Mutating an antibody Fv against a DUF732 protein

A lone aspartate supplied the only acidic side chain in a mostly helical site on the target, a DUF732 domain-containing protein from an unclassified Mycoabscvirus. Every structure and effect described here was predicted, and none rests on a binding measurement.

The target sequence: MAALASPAPAHADPVIDYTGKTAPTVCALLDSTPTFGGIAVVGQLIHNDGLTYEAAGRVIKLSIEAFCPRHVALWNRFVDSANSQTPDHTPAVPAPAPTRVA

The starting Fv: VH: QVQLVQSGAEVKKPGASVKVSCKASGYTISYLFMGWFRQAPGQGLEWIGDILPALGVLNYNEIFKGKATMTADTSTNTAYMELSSLRSEDTAVYYCSRITLRAGFDYWGQGTLVTVSS VL: DIQMTQRPDSLSASVGDRVTMSCKSSQSFNNGKNRWQFLTWYQQKPGQPPKLLIYWEDTRDSGVPDRFSGSGSGTDFTFTISSLQPEDIATYYCQNSDFSYSTFGQGTKVEIK

Predicted structure:
């Protein structure tokens, strides 16, 4: 929570609003299954709420940054894997532009 | 179109078990929580638990631990809830429902009446 | 253990009336744990399963008419029907949940006078 910069409210971004409401749950799911498969399932859960796969990737990244930095290494490995290879034929959580967490 | 279709009504004697099925169509049960609820005659809703099949996550209401067992068969897109050691107070309509990350139960099965009588 | 208490247990109103009911939780939904709980409202008509109306305290589900609204925060939540219609005869439930616990209120029964 303290790691997130607190700019003036930008009320129009649905990804930020969704993340603020779901991040603790996203983090709990990653705690239970801290794997690439776990990330993919969480992405699918978010997509089933009506967000694009790109937006789901943003939600997961922001959730990790703000609520569960313990998963930063997992997330960065996932992003690196997605950027270096074409995904297989199964649905995956598309990483948006490869932005690592410092 | 999302639809949850439950198995038919059951009449059981005290001490028996019952297994209620919930077959989903219009989506794949692997990637959403499925919740189970009951409603005794004239009473409110009581949460039994929920299951996320793809991650193997199971959450039970404490009062149902050891009494209820939730499973899922992703090959038939069907969730199950088994209730053991039935008593007359277990007489209720049992519901399955799909749960989203929005914390909403957006589609419900039609309900399964389980009657426990001697 | 979170308890959800709804008031009133029942009410009777005329078509076109504004109807309001409350839901109170025994604990604040953001109590410093890593899990967040949100309040959801359901409608249940006799012989039917519950139907989702409002999630995240104040957000209507798709296809839910504008006359239904939710508000509140902390431990005190309100559900309002701005202009009661005959088809709104039902019992209304509030619910808190996260992915490891869920509790419903006892319901508020709404009848047309």
């Amino acid at each position: 929570m303290a790691a997130l910069a607190s700019p003036a409210p930008a009320h129009a971004d649905p990804v930020i609003d969704y993340t603020g409401k779901t991040a603790p749950t996203v983090c709990a799911l990653l705690d239970s299954t801290p794997t690439f498969g776990g990330i993919a399932v969480v992405g699918q859960l978010i997509h089933n709420d009506g967000l694009t796969y790109e937006a789901a990737g943003r939600v997961i990244k922001l959730s990790i940054e703000a609520f569960c930095p313990r998963h930063v290494a997992l997330w960065n490995r996932f992003v690196d894997s997605a950027n270096s290879q074409t995904p297989d034929h199964t649905p995956a959580v598309p990483a948006p532009a490869p932005t690592r967490v410092a | 179109q999302v639809q949850l279709v439950q198995s038919g009504a059951e009449v059981k004697k005290p001490g028996a078990s019952v297994k209620v099925s919930c077959k989903a169509s219009g989506y794949t049960i692997s990637y959403l929580f499925m919740g189970w609820f009951r409603q005794a005659p004239g009473q409110g809703l009581e949460w039994i638990g929920d299951i996320l099949p793809a991650l193997g996550v199971l959450n039970y209401n404490e009062i149902f631990k050891g009494k209820a067992t939730m499973t899922a068969d992703t090959s038939t897109n069907t969730a199950y809830m088994e209730l053991s050691s039935l008593r007359s107070e277990d007489t209720a309509v049992y519901y399955c429902s799909r749960i989203t990350l929005r914390a909403g139960f957006d589609y419900w099965g039609q309900g399964t009446l389980v009657t426990v009588s001697s | 253990d979170i308890q959800m208490t709804q008031r009133p247990d029942s009410l009777s109103a005329s078509v076109g009336d504004r109807v309001t009911m409350s839901c109170k939780s025994s604990q604040s939904f953001n109590n410093g744990k890593n899990r967040w709980q949100f309040l959801t409202w359901y409608q249940q008509k006799p012989g039917q399963p519950p139907k989702l109306l409002i999630y995240w305290e104040d957000t209507r589900d798709s296809g839910v008419p504008d006359r239904f609204s939710g508000s509140g925060s902390g431990t005190d939540f309100t559900f309002t029907i701005s202009s009661l219609q005959p088809e709104d005869i039902a019992t209304y439930y509030c619910q808190n949940s996260d992915f490891s616990y869920s509790t419903f209120g006892q319901g508020t029964k709404v009848e047309i006078k």

Binder residues are marked heavy or light and numbered sequentially along each chain; unmarked residues belong to the target. At the start, that aspartate, D49, formed a salt bridge with heavy R102. The heavy loops also covered L29, V41 and L45, while light chain aromatics lay along the stretch from Y18 to T25. Each step mutated the template, meaning the best design so far.

Step 1 combined heavy L101N with light F99Y and gave a large predicted loss. Heavy L101 in CDR-H3 had rested on L45, and light F99 in CDR-L3 on T25, but the variant could not be placed reliably. A polar amide facing a leucine was a plausible cause, though the pairing left that open.

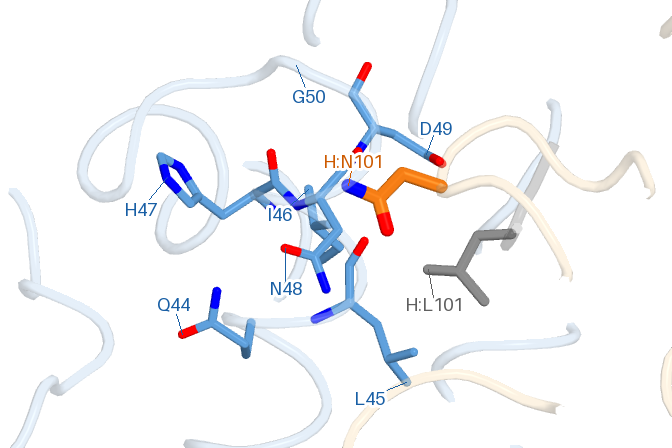
Heavy L101N overlaid on the template's pose near L45 and D49, with the old side chain gray, the new one orange and target residues blue. Dashes in these pictures mark polar contacts in a single prediction; a bond that most other predictions lack is treated as absent in the text.

In step 2, heavy L55D and heavy L101F left the prediction about level, and neither was kept. Heavy L55 in CDR-H2 had covered T33 and V41, whereas the aspartate only grazed G37. The phenylalanine reached beyond L45 to Y18, T22, T25, V26 and I46. The Fv shifted, and heavy R102 lost its packing and backbone hydrogen bond with D49, so gains and losses may have cancelled.

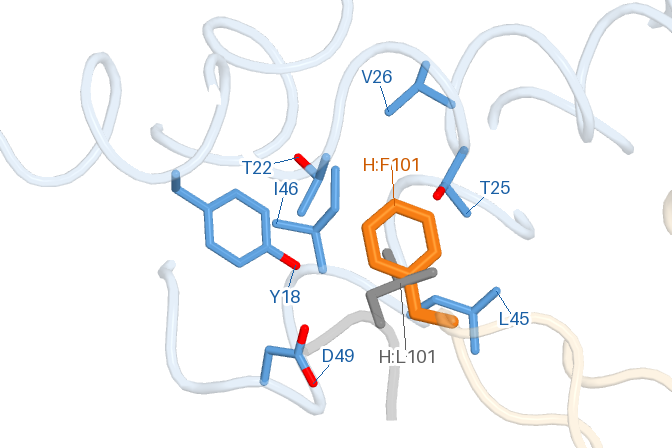
Heavy L101F with Y18, T22, V26, L45 and I46.

Heavy A54V, in step 3, made a far poorer predicted binder. This CDR-H2 alanine had just brushed V41, and with valine no dependable binding mode emerged. The branched side chain may have been too bulky for the loop.

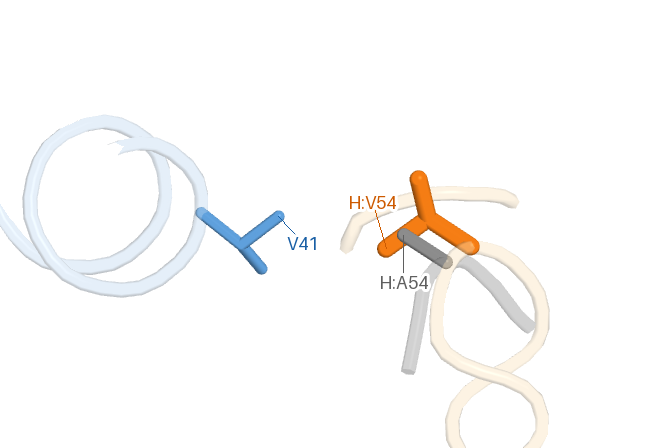
Heavy A54V beside V41.

Step 4, light N34L, came out behind in the prediction. The CDR-L1 asparagine had made only glancing contact with P24, yet the leucine variant had no convincing placement. So light a contact did not explain the loss.

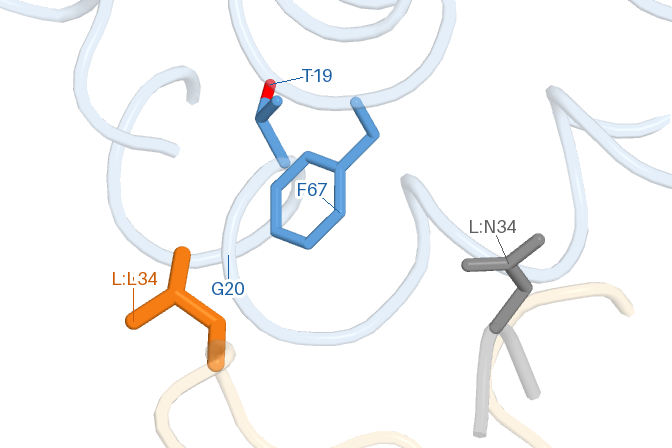
Light N34L overlaid on the template's pose near T19, G20 and F67.

With light W36T in step 5, the modelled interaction got stronger. The CDR-L1 tryptophan had lain against P24 and F67; threonine kept only P24, the Fv shifted, and light K33 took up the contact with F67. Removing the large ring perhaps let the loop settle more comfortably. This variant became the template.

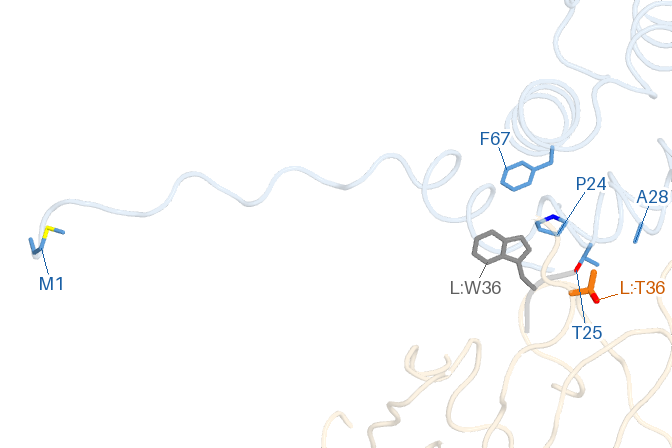
Light W36T with P24, T25, A28 and F67.

Step 6 paired heavy R98Q with light F38L and fell far behind in the prediction. Heavy R98 in CDR-H3 had skimmed N48, and light F38 in CDR-L1 had leaned on K21. The new complex was too uncertain to interpret. Either the flat ring against the lysine or the arginine's support of its loop could have mattered.

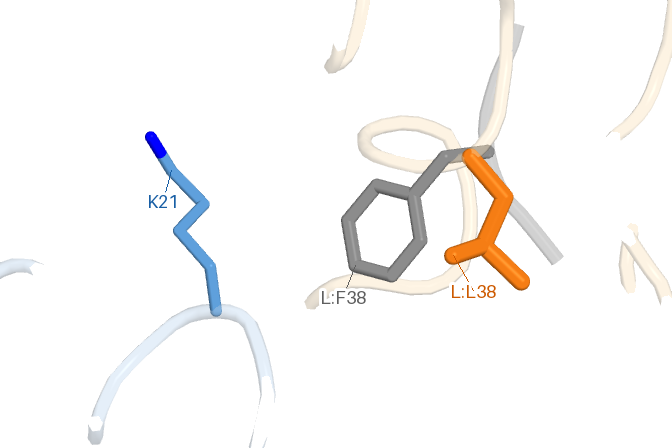
Light F38L overlaid on the template's pose beside K21.

Light F99Y alone, in step 7, made no real difference to the prediction and was not retained. The tyrosine kept T25 and also reached L29. Tolerance of the hydroxyl pointed to heavy L101N as the likelier problem in step 1, although the template had since changed.

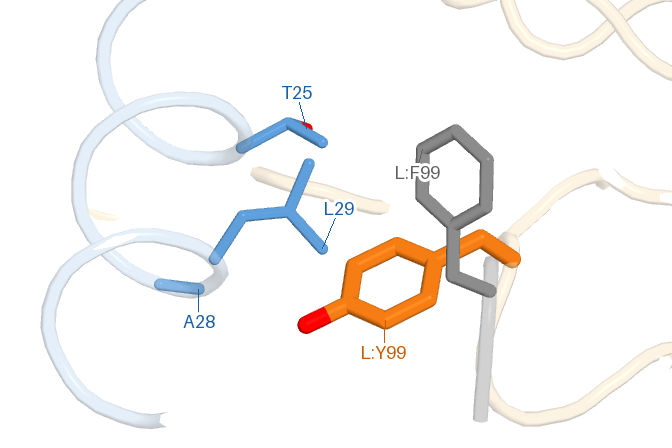
Light F99Y with T25, A28 and L29.

Step 8 introduced light T36Y, a predicted loss. Tyrosine kept P24, packed against K21 and hydrogen bonded to its backbone, but light K33 let go of F67. Both aromatics tried here had now trailed threonine, suggesting that a small side chain was worth more than extra contacts.

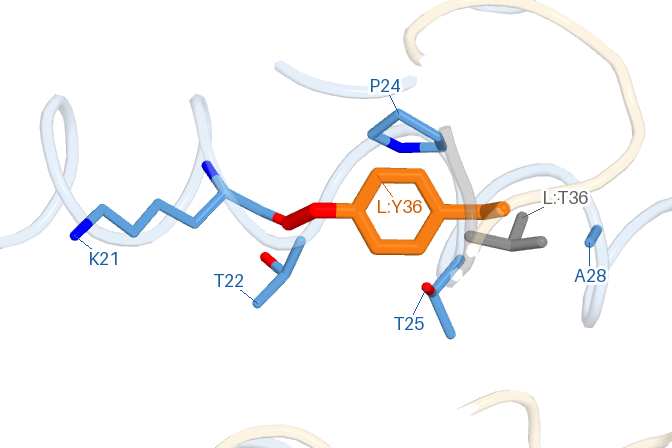
Light T36Y with K21, T22 and P24.

Heavy L32Y and heavy G56D, in step 9, produced a better predicted binder. In CDR-H1, the leucine had touched L45 and N48, while tyrosine held only N48. Around it, heavy Y31 gained a backbone hydrogen bond to N48, heavy L52 moved from V41 to L45, and heavy A54 settled against V41. Heavy position 56 in CDR-H2 had no lasting target contact before or after. The benefit may have come from this repacking, but neither mutation could be credited alone. Both entered the template.

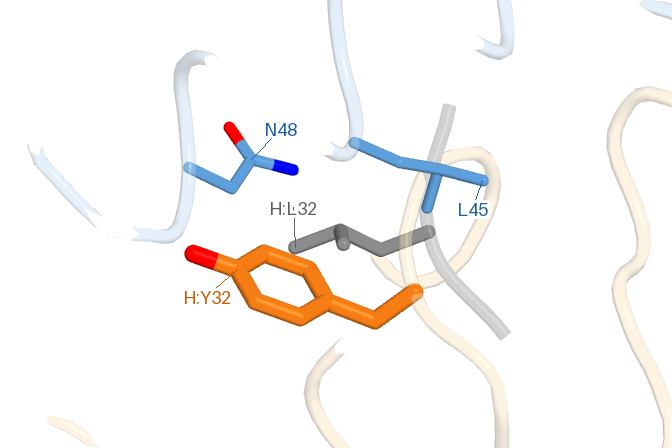
Heavy L32Y with L45 and N48.

Step 10 brought heavy V57I and light Q37N, and came out ahead in the prediction. The CDR-H2 valine had grazed S32, and the longer isoleucine also brushed L29 and T33. Light position 37 in CDR-L1 made no persistent contact with either amide. These small differences did not clearly explain the gain. Both mutations were carried forward.

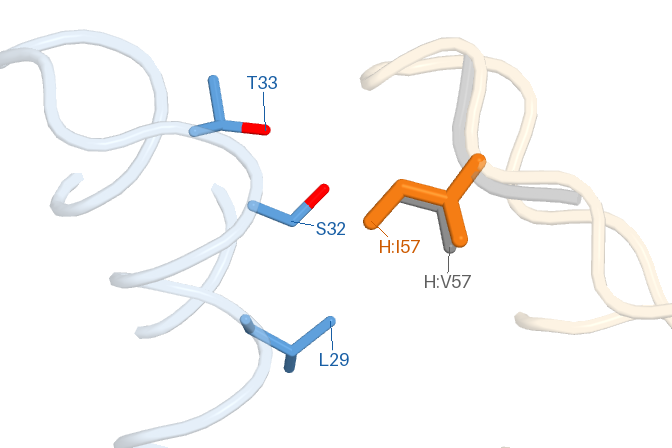
Heavy V57I with L29, S32 and T33.

After light R35K in step 11, the modelled interaction was essentially unchanged, and the template stood. Arginine and lysine alike scarcely reached P24 from CDR-L1, consistent with a peripheral position and a swap that preserved the charge.

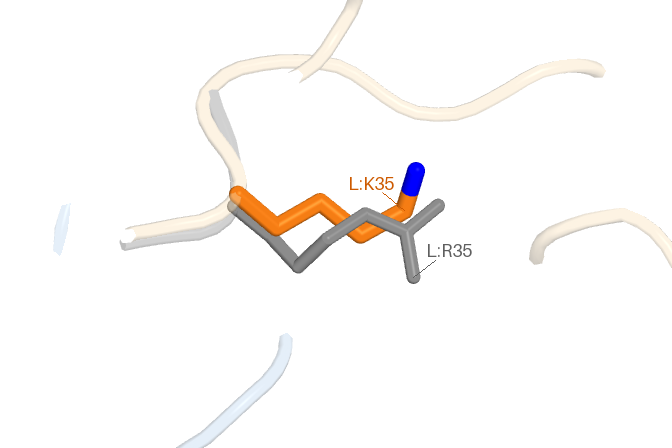
Light R35K, with no target residue near enough to draw.

Step 12 joined heavy L55F to light F99D, and the modelled interaction got weaker. The leucine had fitted against T33, G38 and V41; in a shifted pose, phenylalanine met A40, V41, Q44 and P96. Light F99 had by now spanned T25, A28 and L29, whereas aspartate kept only L29 and hydrogen bonded to S32. Heavy F33 also lost L29, and heavy L52 lost L45. Extra bulk, a charge on a largely nonpolar patch, or both may have been responsible.

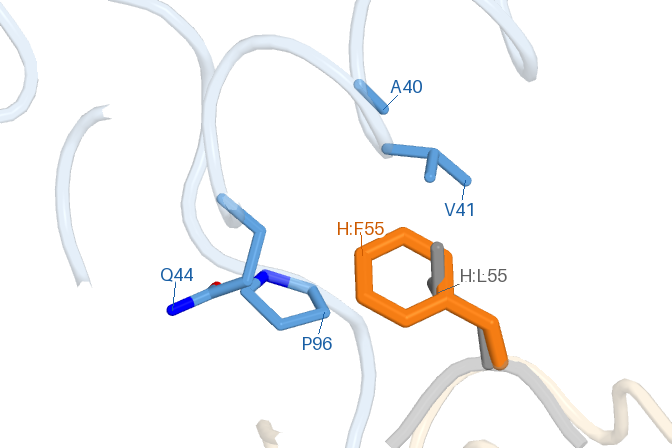
Heavy L55F with A40, V41, Q44 and P96, the old binder overlaid on the new pose.

Light N34S, in step 13, was neutral in the prediction and was not adopted. The asparagine had come to rest on F67, and serine made no stable contact, so that interaction seemed to contribute little.

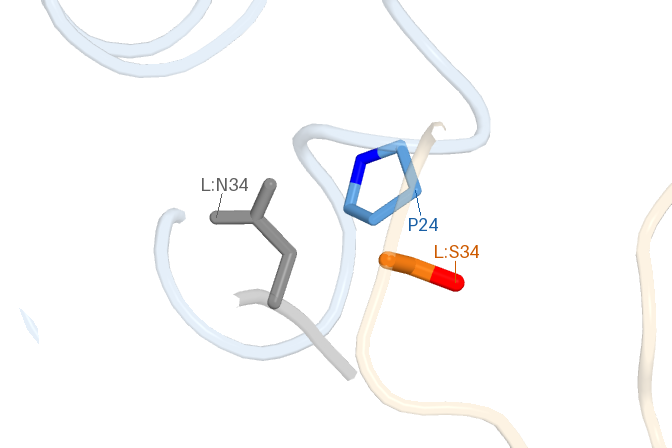
Light N34S near P24, the old binder overlaid on the new pose.

In step 14, heavy L101H with heavy R102E caused a large predicted loss. The leucine had covered L45, and the arginine had lain against D49, with hydrogen bonds involving the backbone of each. The variant yielded no trustworthy complex. Glutamate would be expected to repel D49, and histidine is a more polar partner for L45, but their effects were not separated.

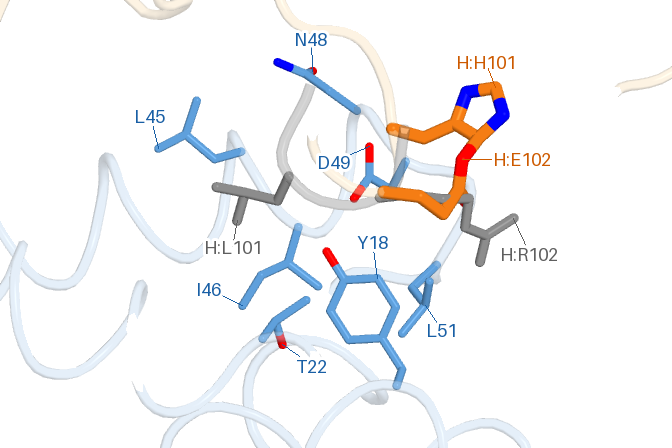
Heavy L101H and heavy R102E overlaid on the template's pose near Y18, L45 and D49.

Step 15, heavy Y31M with heavy Y32L, gave a poorer predicted binder. Methionine kept the tyrosine's contacts with V41 and Q44, but the backbone hydrogen bond to N48 disappeared. The restored leucine held N48 and regained L45, while heavy L52 left L45 and heavy A54 left V41. This reversed much of the repacking in step 9 with heavy D56 still present, hinting that heavy Y32 supported that arrangement.

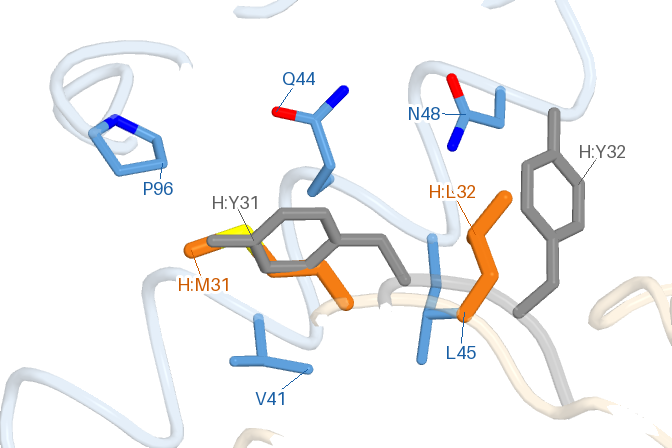
Heavy Y31M and heavy Y32L with V41, Q44, L45 and N48.

With heavy L55Y and heavy R102F in step 16, the modelled interaction became much weaker. The old contacts, leucine with T33, G38 and V41 and arginine with D49, gave way to an uncertain placement. Phenylalanine offers an aspartate neither charge nor side-chain hydrogen bonds, and tyrosine may have crowded the surface around G38.

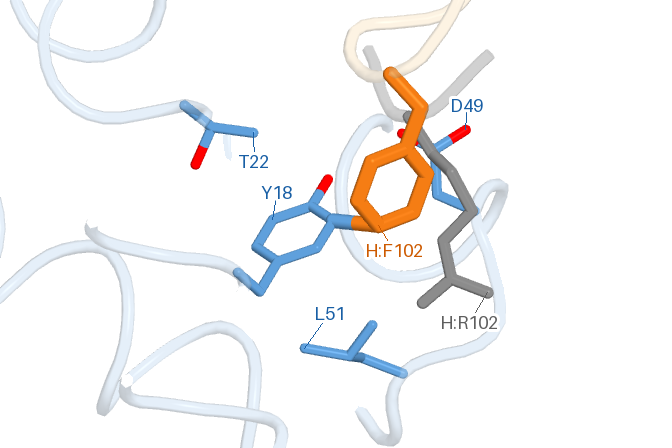
Heavy R102F with Y18, T22, D49 and L51.

Step 17, light Y101S, brought neither a predicted gain nor a loss, and the template stayed. Neither side chain engaged the target consistently from this CDR-L3 position, which probably explained the indifference.

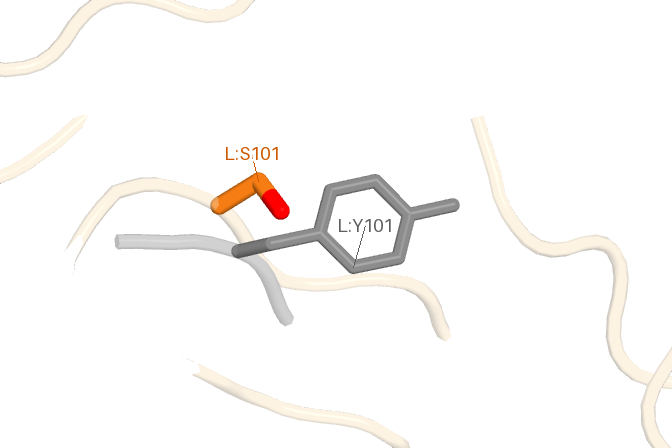
Light Y101S, with no target residue near enough to draw.

The best design overall was the template from step 10, carrying heavy L32Y, G56D and V57I with light W36T and Q37N. It was a far better predicted binder than the starting Fv, and its interface was modelled with confidence.

Its sequence: VH: QVQLVQSGAEVKKPGASVKVSCKASGYTISYYFMGWFRQAPGQGLEWIGDILPALDILNYNEIFKGKATMTADTSTNTAYMELSSLRSEDTAVYYCSRITLRAGFDYWGQGTLVTVSS VL: DIQMTQRPDSLSASVGDRVTMSCKSSQSFNNGKNRTNFLTWYQQKPGQPPKLLIYWEDTRDSGVPDRFSGSGSGTDFTFTISSLQPEDIATYYCQNSDFSYSTFGQGTKVEIK

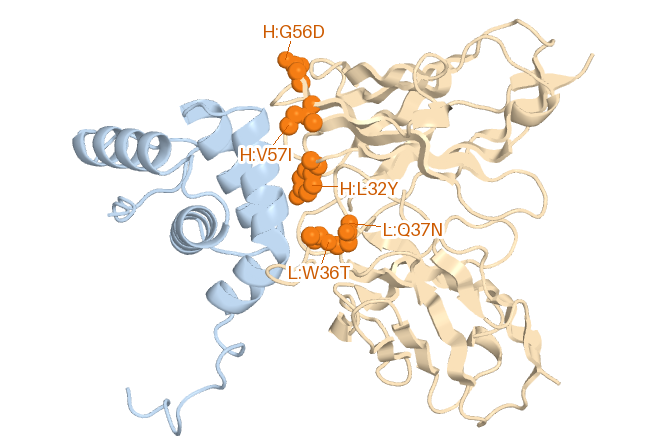
The whole final complex, with the target pale blue, the binder pale orange and side chains that differ from the start as orange spheres.

The predictions favored a nonpolar cover over L29, V41 and L45, with hydrogen bonds at N48 and D49. In CDR-H3, that meant a hydrophobic residue at heavy 101 against L45 and arginine at heavy 102 against D49. They also favored tyrosines at heavy 31 and 32 near N48, leucine at heavy 55 over G38, and aromatics at light 38 and 99 against K21 and T25, although most of this evidence came from paired mutations. Single mutations supported alanine over valine at heavy 54 and threonine over large rings at light 36. Heavy F33, heavy L52 and light W56 also carried the interface but were never varied, while light 35 and 101 tolerated the changes tried.

The predictions argued against polar replacements at heavy 101, loss of heavy R102, leucine at light 34, and added bulk at heavy 54 or light 36, and less directly against rings at heavy 55 or a charge at light 99. They favored keeping the central contacts intact and adjusting the loops around them, where a smaller side chain could do better than one that touched more of the target.